# A nanobody interface with a MobB domain protein

The target is a molybdopterin-guanine dinucleotide biosynthesis protein B (MobB) domain-containing protein from Bacteroidota, and the sequence shown may be one domain of it. The site lies in its C-terminal portion, across several strands and their neighbouring loops and helices. The binder, a nanobody (VHH), reaches it mainly through CDR3.

Target sequence: MRKTFENTLIVAGSGRNCGKTSFLCDLLRNLQLPEVAAVKITPHFHESTDGLVLLNDHTAFKIYREENRDSEKDSSRFLQAGAKTSIYIQTEDDTLLEAFDFASHFLGEGQPVVIESAALAKYIHPALFLFVQKENEPAKNSAESILPFADGIIYSDGKRFSISPKQIIFEKTWKIRYQ

Starting nanobody: DVQLVESGGGLVQAGGSLRVSCAASGRTFGFLSMGWFRQAPGKEREFVAAINSIGGTTYYADSVKGRFTISRDSAKNTVYLQMNSLKPEDTAVYYCAASDLLLVRGSGRAAVYQYWGQGTQVTVSS

Computed backbone of the complex, before any changes:
């Protein structure tokens, strides 16, 4: 049985350029929640970049805190958008839950969290899971496997979203509201 | 703004039928997913049925499946809930709700609906 996380919003998307990071950044700017954390989880392992502080160096996964506010990295953009903490996790799916559990130690109890992840929703039950589908582009295979877990789909044309990021709010849990 | 106006509620005998409707109005917008929730006195609001914005896929709570049918007038932003074989436990205020999302697994979750009507009373007598 998947564990429930009422403080967690997951966003995934159909592909690299579907606008999911831009959606999250706009969401963060509108929330004006000084305590909100942002997490990006990727299966891609790359050398550490300027501003990443290693929190764990496990053989199967790496967890970083992002401290660079001046780069175009997704993790830097989350800080620019107003996240208090930006966590970057490099892990494959079979160690994803272990990596996430470890990363949670660096987050406060009940802290609002937004997560960009292609796979996490298979392993946890978030308060809200939204899938960003770019019009006229097929979803990647990994994205197709998580689509059935989504609460709903947001369509994107690359510039606009079928739902405004301003309508995502946190009041004890994540919800969608008019205004 | 999107405004939702329910109509068609009333008193009906057990075993009878009733049709309620919900019209969406306001500024021009794209497709809406629409649904029905209900709340009996002293109970939490519960999901009844939904119809998504694209393709017209329908979702039903187990308690009403086979008895209730949700449908949409494609020429209008209006949905209907046809309620057949009504039981006293169906007595509730029925609320129309709408979402800009294309609803999937979230169709039964109030948290994904942005727009709500004021409700219409349905009373089923024995």

Numbering runs sequentially along each chain and follows no antibody scheme. All structures and binding changes here are computed rather than measured, reflecting how a prediction rates each variant's interface. Each candidate is built on, and compared with, the parent sequence, meaning the best design up to that point.

## CDR3 against target D151 and Y178

The first candidate, G106→R + Y115→F, is predicted to bind far worse. In the starting nanobody, G106 makes a backbone hydrogen bond with target D151, and Y115 rests against target Y178. With both replacements, the nanobody cannot be placed reliably. Arginine may be too bulky where glycine approaches the target, but its effect cannot be separated from the loss of the tyrosine hydroxyl. Neither replacement is kept.

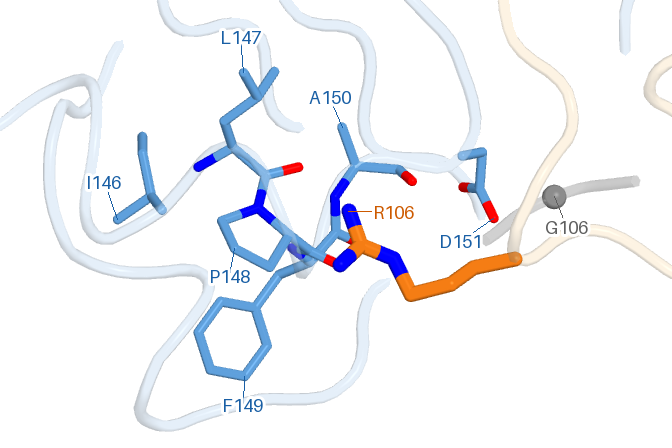
G106→R laid onto the earlier pose near target F149, A150 and D151, with the old residue gray, the new side chain orange and target residues blue. Each close-up shows one of several predicted models, with close polar atoms joined by dashes; the discussion ignores those that don't recur across predictions.

R109→K ranks higher and enters the parent sequence. Like arginine, lysine lies against target D151, forms a salt bridge with it and hydrogen-bonds to the backbone of target A127. Elsewhere, binder L101 gains contact with target I153, while binder Q114 loses its hydrogen bond to target Q167. The slimmer cation may fit more easily, although its own unchanged contacts do not explain the gain.

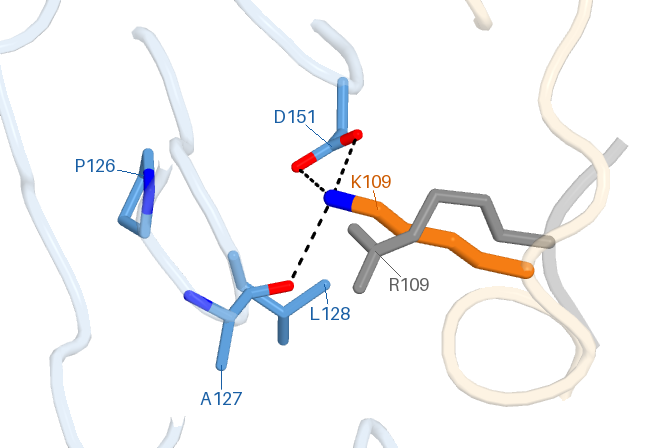
R109→K with target P126, A127, L128 and D151.

## The patch around target I163

D100→Q is expected to enhance affinity and is carried forward. Aspartate simply leans on target I163. Glutamine keeps that contact and adds hydrogen bonds to target Q167 and the backbone of target S162. Either its longer reach or the removal of a negative charge beside a hydrophobic residue could be responsible.

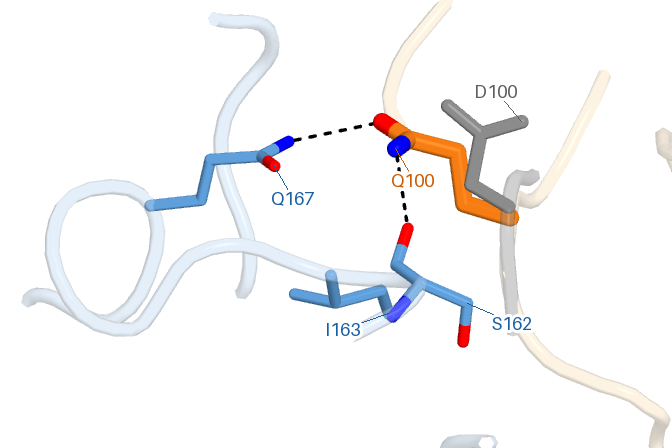
D100→Q with target S162, I163 and Q167.

With L101→N, predicted binding is sharply reduced, so leucine stays. It sits among target L130, G152, I163 and I176, a largely nonpolar cluster, whereas the asparagine candidate yields no dependable binding geometry. Burying a polar amide there would probably cost hydration with little in return.

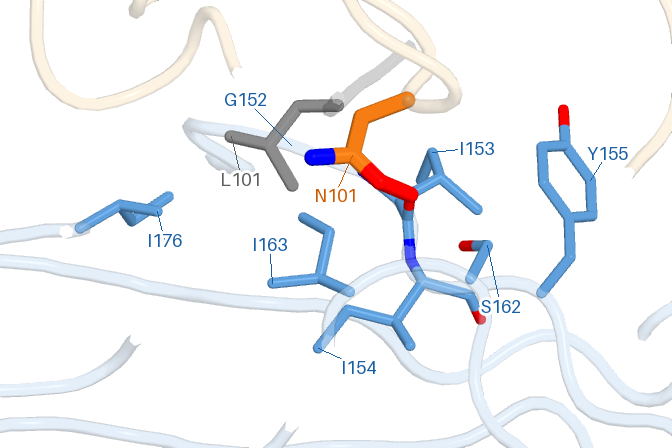
L101→N with target G152, I153, I163 and I176.

## The strands bearing target I153 and I176

L102→Y + A111→T is predicted to be advantageous, and both replacements join the parent sequence. Tyrosine preserves leucine's backbone hydrogen bond with target I153 and its packing against target I153 and Y155. Threonine, like alanine, touches target K175 and pairs with the backbone of target I176. Binder Q114 also gains a hydrogen bond to that backbone. The larger side chains may cover the strands more fully, but neither can be credited alone.

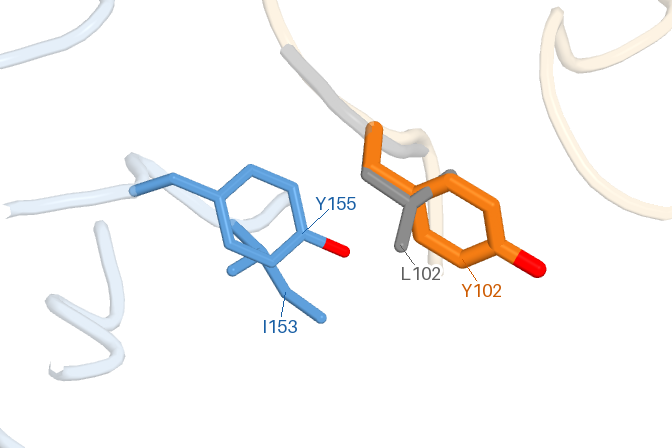
L102→Y with target I153 and Y155.

L101→T + Q114→K ranks far lower and is dropped. In the parent sequence, L101 nestles among target L130, G152, I153 and I163, while Q114 lies along target I176, R177 and Y178 and bonds to the I176 backbone. The candidate's placement is too uncertain to assign new contacts. A small polar residue at 101 is a plausible cause, given the asparagine result, though the lysine may contribute.

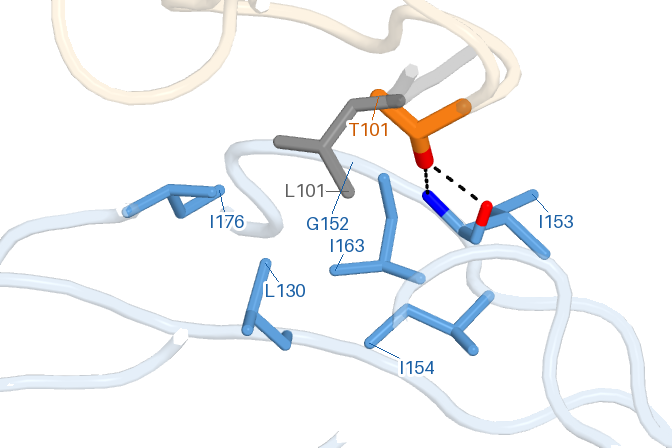
L101→T with target L130, G152, I153 and I163.

## The surface around target D151

G106→L is predicted to be severely damaging and is not kept. Glycine's backbone hydrogen bond with target D151 disappears, and leucine finds no lasting contact of its own. Binder R105 also loses its backbone pairing with target A150. New packing of binder L101 on target D151 and binder V104 on target L147 suggests that the loop shifts to accommodate the side chain.

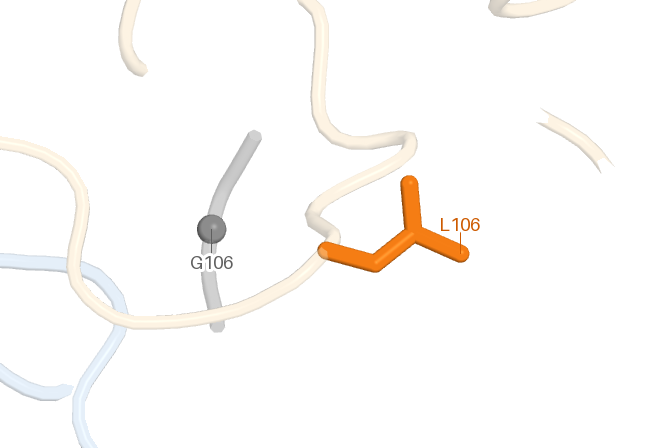
G106→L, with the old binder laid onto the new pose.

G106→T is predicted to bind far worse, leaving the parent sequence as it is. Threonine fails to engage the target consistently, and the backbone bond to target D151 is again lost. Binder R105 trades its backbone bond with target A150 and its packing on P148 for a salt bridge to D151 and a hydrogen bond to the F149 backbone. Even a modest polar side chain at 106 appears to upset the pairing.

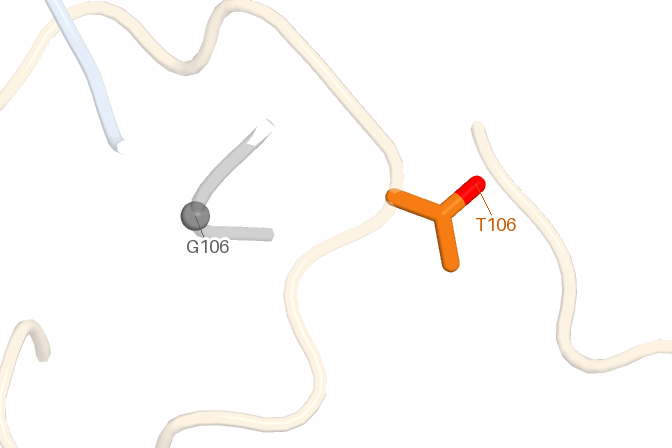
G106→T, with the old binder superimposed on the new pose.

V112→M is expected to reduce affinity greatly, so valine remains. Valine only grazes target L128 and I176, whereas methionine presses against both and against target D151. Meanwhile, binder L101 loses contact with target L130 and I153, and binder Q100 loses its bond to target S162, although binder R105 gains one to the backbone of target P148. The longer side chain seems to win its contacts by displacing more useful ones.

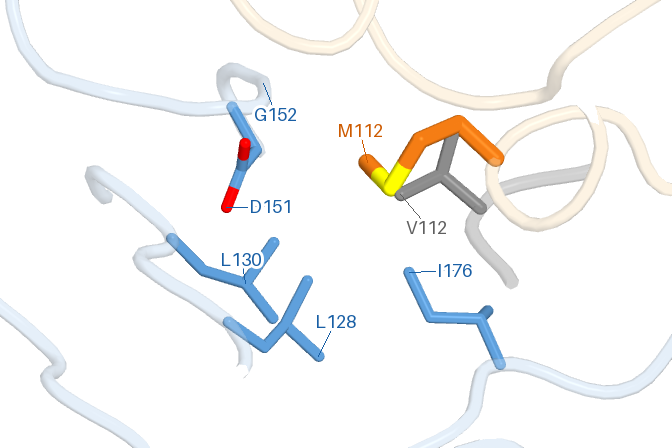
V112→M with target L128, L130, D151 and I176.

## Polar contacts at target S162, Q167 and D151

Q100→D, a return to the starting residue, ranks far lower and is discarded. Aspartate gives up glutamine's hydrogen bonds and merely brushes target I163 and Q167. Binder V104 and R105 also come away from target P148. New hydrogen bonds from binder S107 to target D151, and from binder K109 to the backbone of target P126, evidently do not compensate.

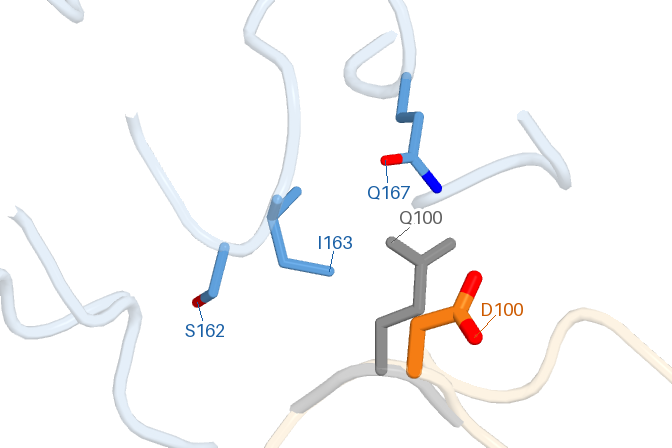
Q100→D with target S162, I163 and Q167.

After Q100→F, predicted binding is essentially unchanged, and the parent sequence keeps glutamine. Phenylalanine packs against target I163 without the hydrogen bonds to S162 and Q167. Binder Q114 loses its bond to the backbone of target I176, while binder R105 gains one to that of target P148. Taken together, the variants at 100 suggest that an uncharged side chain large enough to cover I163 matters more than hydrogen bonding.

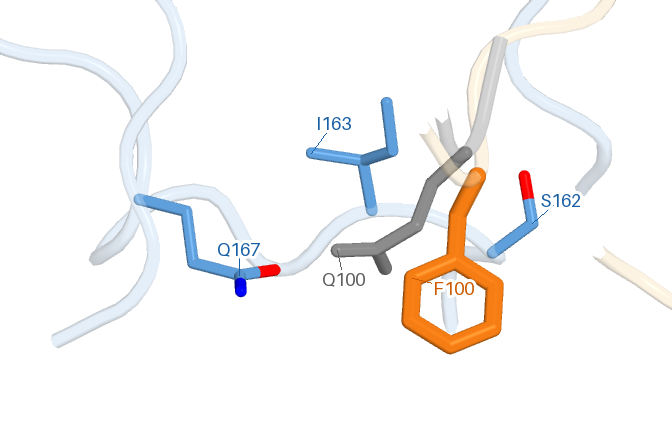
Q100→F with target S162, I163 and Q167.

G106→I is predicted to be highly damaging, and glycine is retained. Isoleucine makes no stable contact with the target, and the backbone bonds from binder positions 104 and 106 to target D151 both vanish. Binder R105 rearranges, leaving target P148 and forming a salt bridge with D151. Every side chain tried at 106 fares badly, which suggests that the loop needs glycine's small size or conformational freedom.

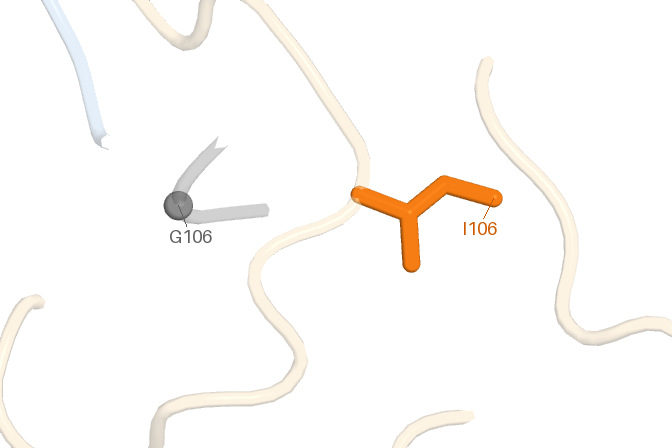
G106→I, with the old binder overlaid on the new pose.

## The target's C-terminal strand and tail

T111→P ranks lower and is not adopted. Proline keeps both the packing on target K175 and the backbone hydrogen bond with target I176, presumably through its carbonyl, since it has no amide hydrogen. The contacts do not explain the decline, though the rigid ring may strain the loop.

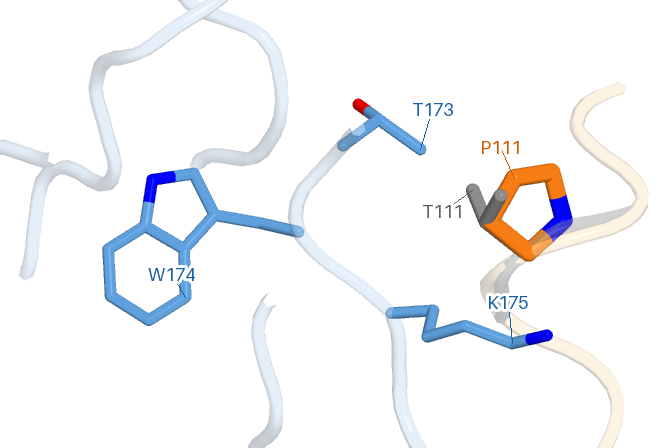
T111→P with target T173, W174 and K175.

For Q114→E + Y115→L, predicted binding is reduced, and the pair is set aside. Glutamate still lies along target I176, R177 and Y178, but hydrogen-bonds to target Q167 instead of the I176 backbone. Leucine maintains contact with target Y178, which gains a hydrogen bond with the backbone of binder V2. The cost could come from the new charge, the missing aromatic ring or both.

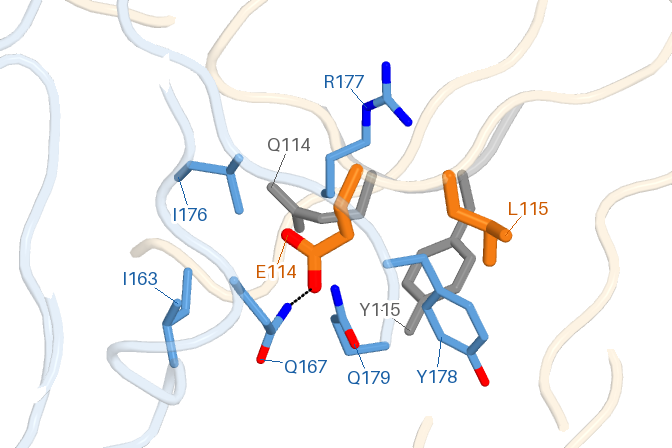
Q114→E + Y115→L with target Q167, I176, R177 and Y178.

Q114→I is predicted to bind much worse, so glutamine stays. Isoleucine preserves the packing on target I176, R177 and Y178, but its side chain cannot bond to the I176 backbone. The bonds from binder Q100 to target S162 and from binder G106 to target D151 also disappear. Because the Q100→F candidate loses the same I176 bond without a penalty, a wider disturbance by this branched, nonpolar residue is the likelier explanation.

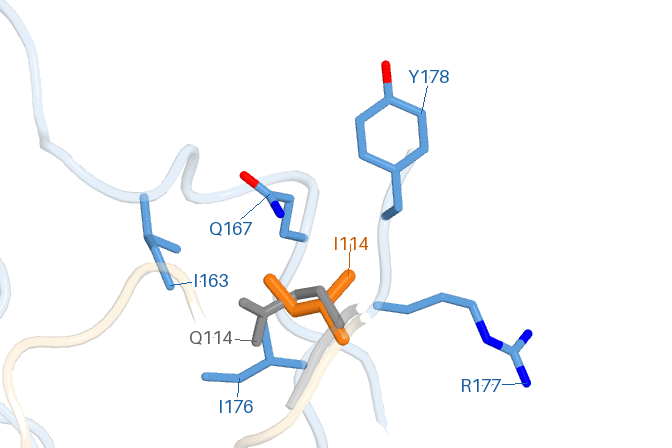
Q114→I with target Q167, I176, R177 and Y178.

## The interface as a whole

The best design carries D100→Q + L102→Y + R109→K + A111→T. It ranks far higher than the starting nanobody, and its interface is predicted with confidence.

Final nanobody: DVQLVESGGGLVQAGGSLRVSCAASGRTFGFLSMGWFRQAPGKEREFVAAINSIGGTTYYADSVKGRFTISRDSAKNTVYLQMNSLKPEDTAVYYCAASQLYLVRGSGKATVYQYWGQGTQVTVSS

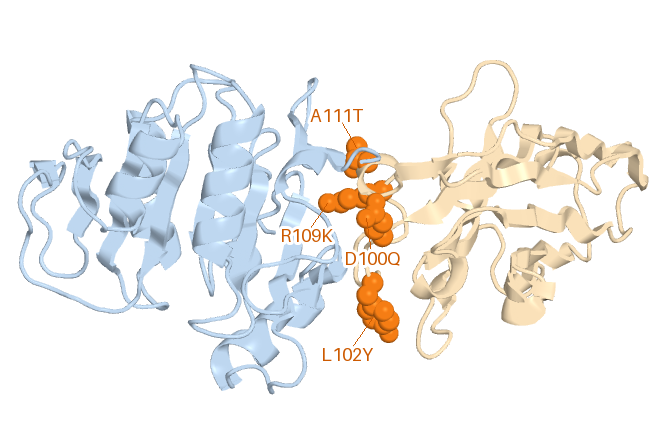
The final complex, with the target pale blue, the binder pale orange and the side chains that differ from the start as orange spheres.

The predictions favor a CDR3 that pairs its backbone with the target's: binder 102 with I153, 104 and 106 with D151, 105 with A150, and 111 with I176. On the binder, they favor glycine at 106, a hydrophobic leucine at 101 and a sizeable neutral residue, glutamine or phenylalanine, at 100. Lysine at 109 suits target D151, and glutamine at 114 suits the target's C-terminal stretch. Tyrosine at 102 and threonine at 111 are supported as a pair, while binder Y115, which meets target Y178, is never varied alone.

The predictions argue against aspartate at 100, small polar residues at 101, added bulk at 106, proline at 111, methionine at 112 and isoleucine at 114. Extra contacts appear to be a poor trade when they disturb the backbone pairing or the seating of binder L101.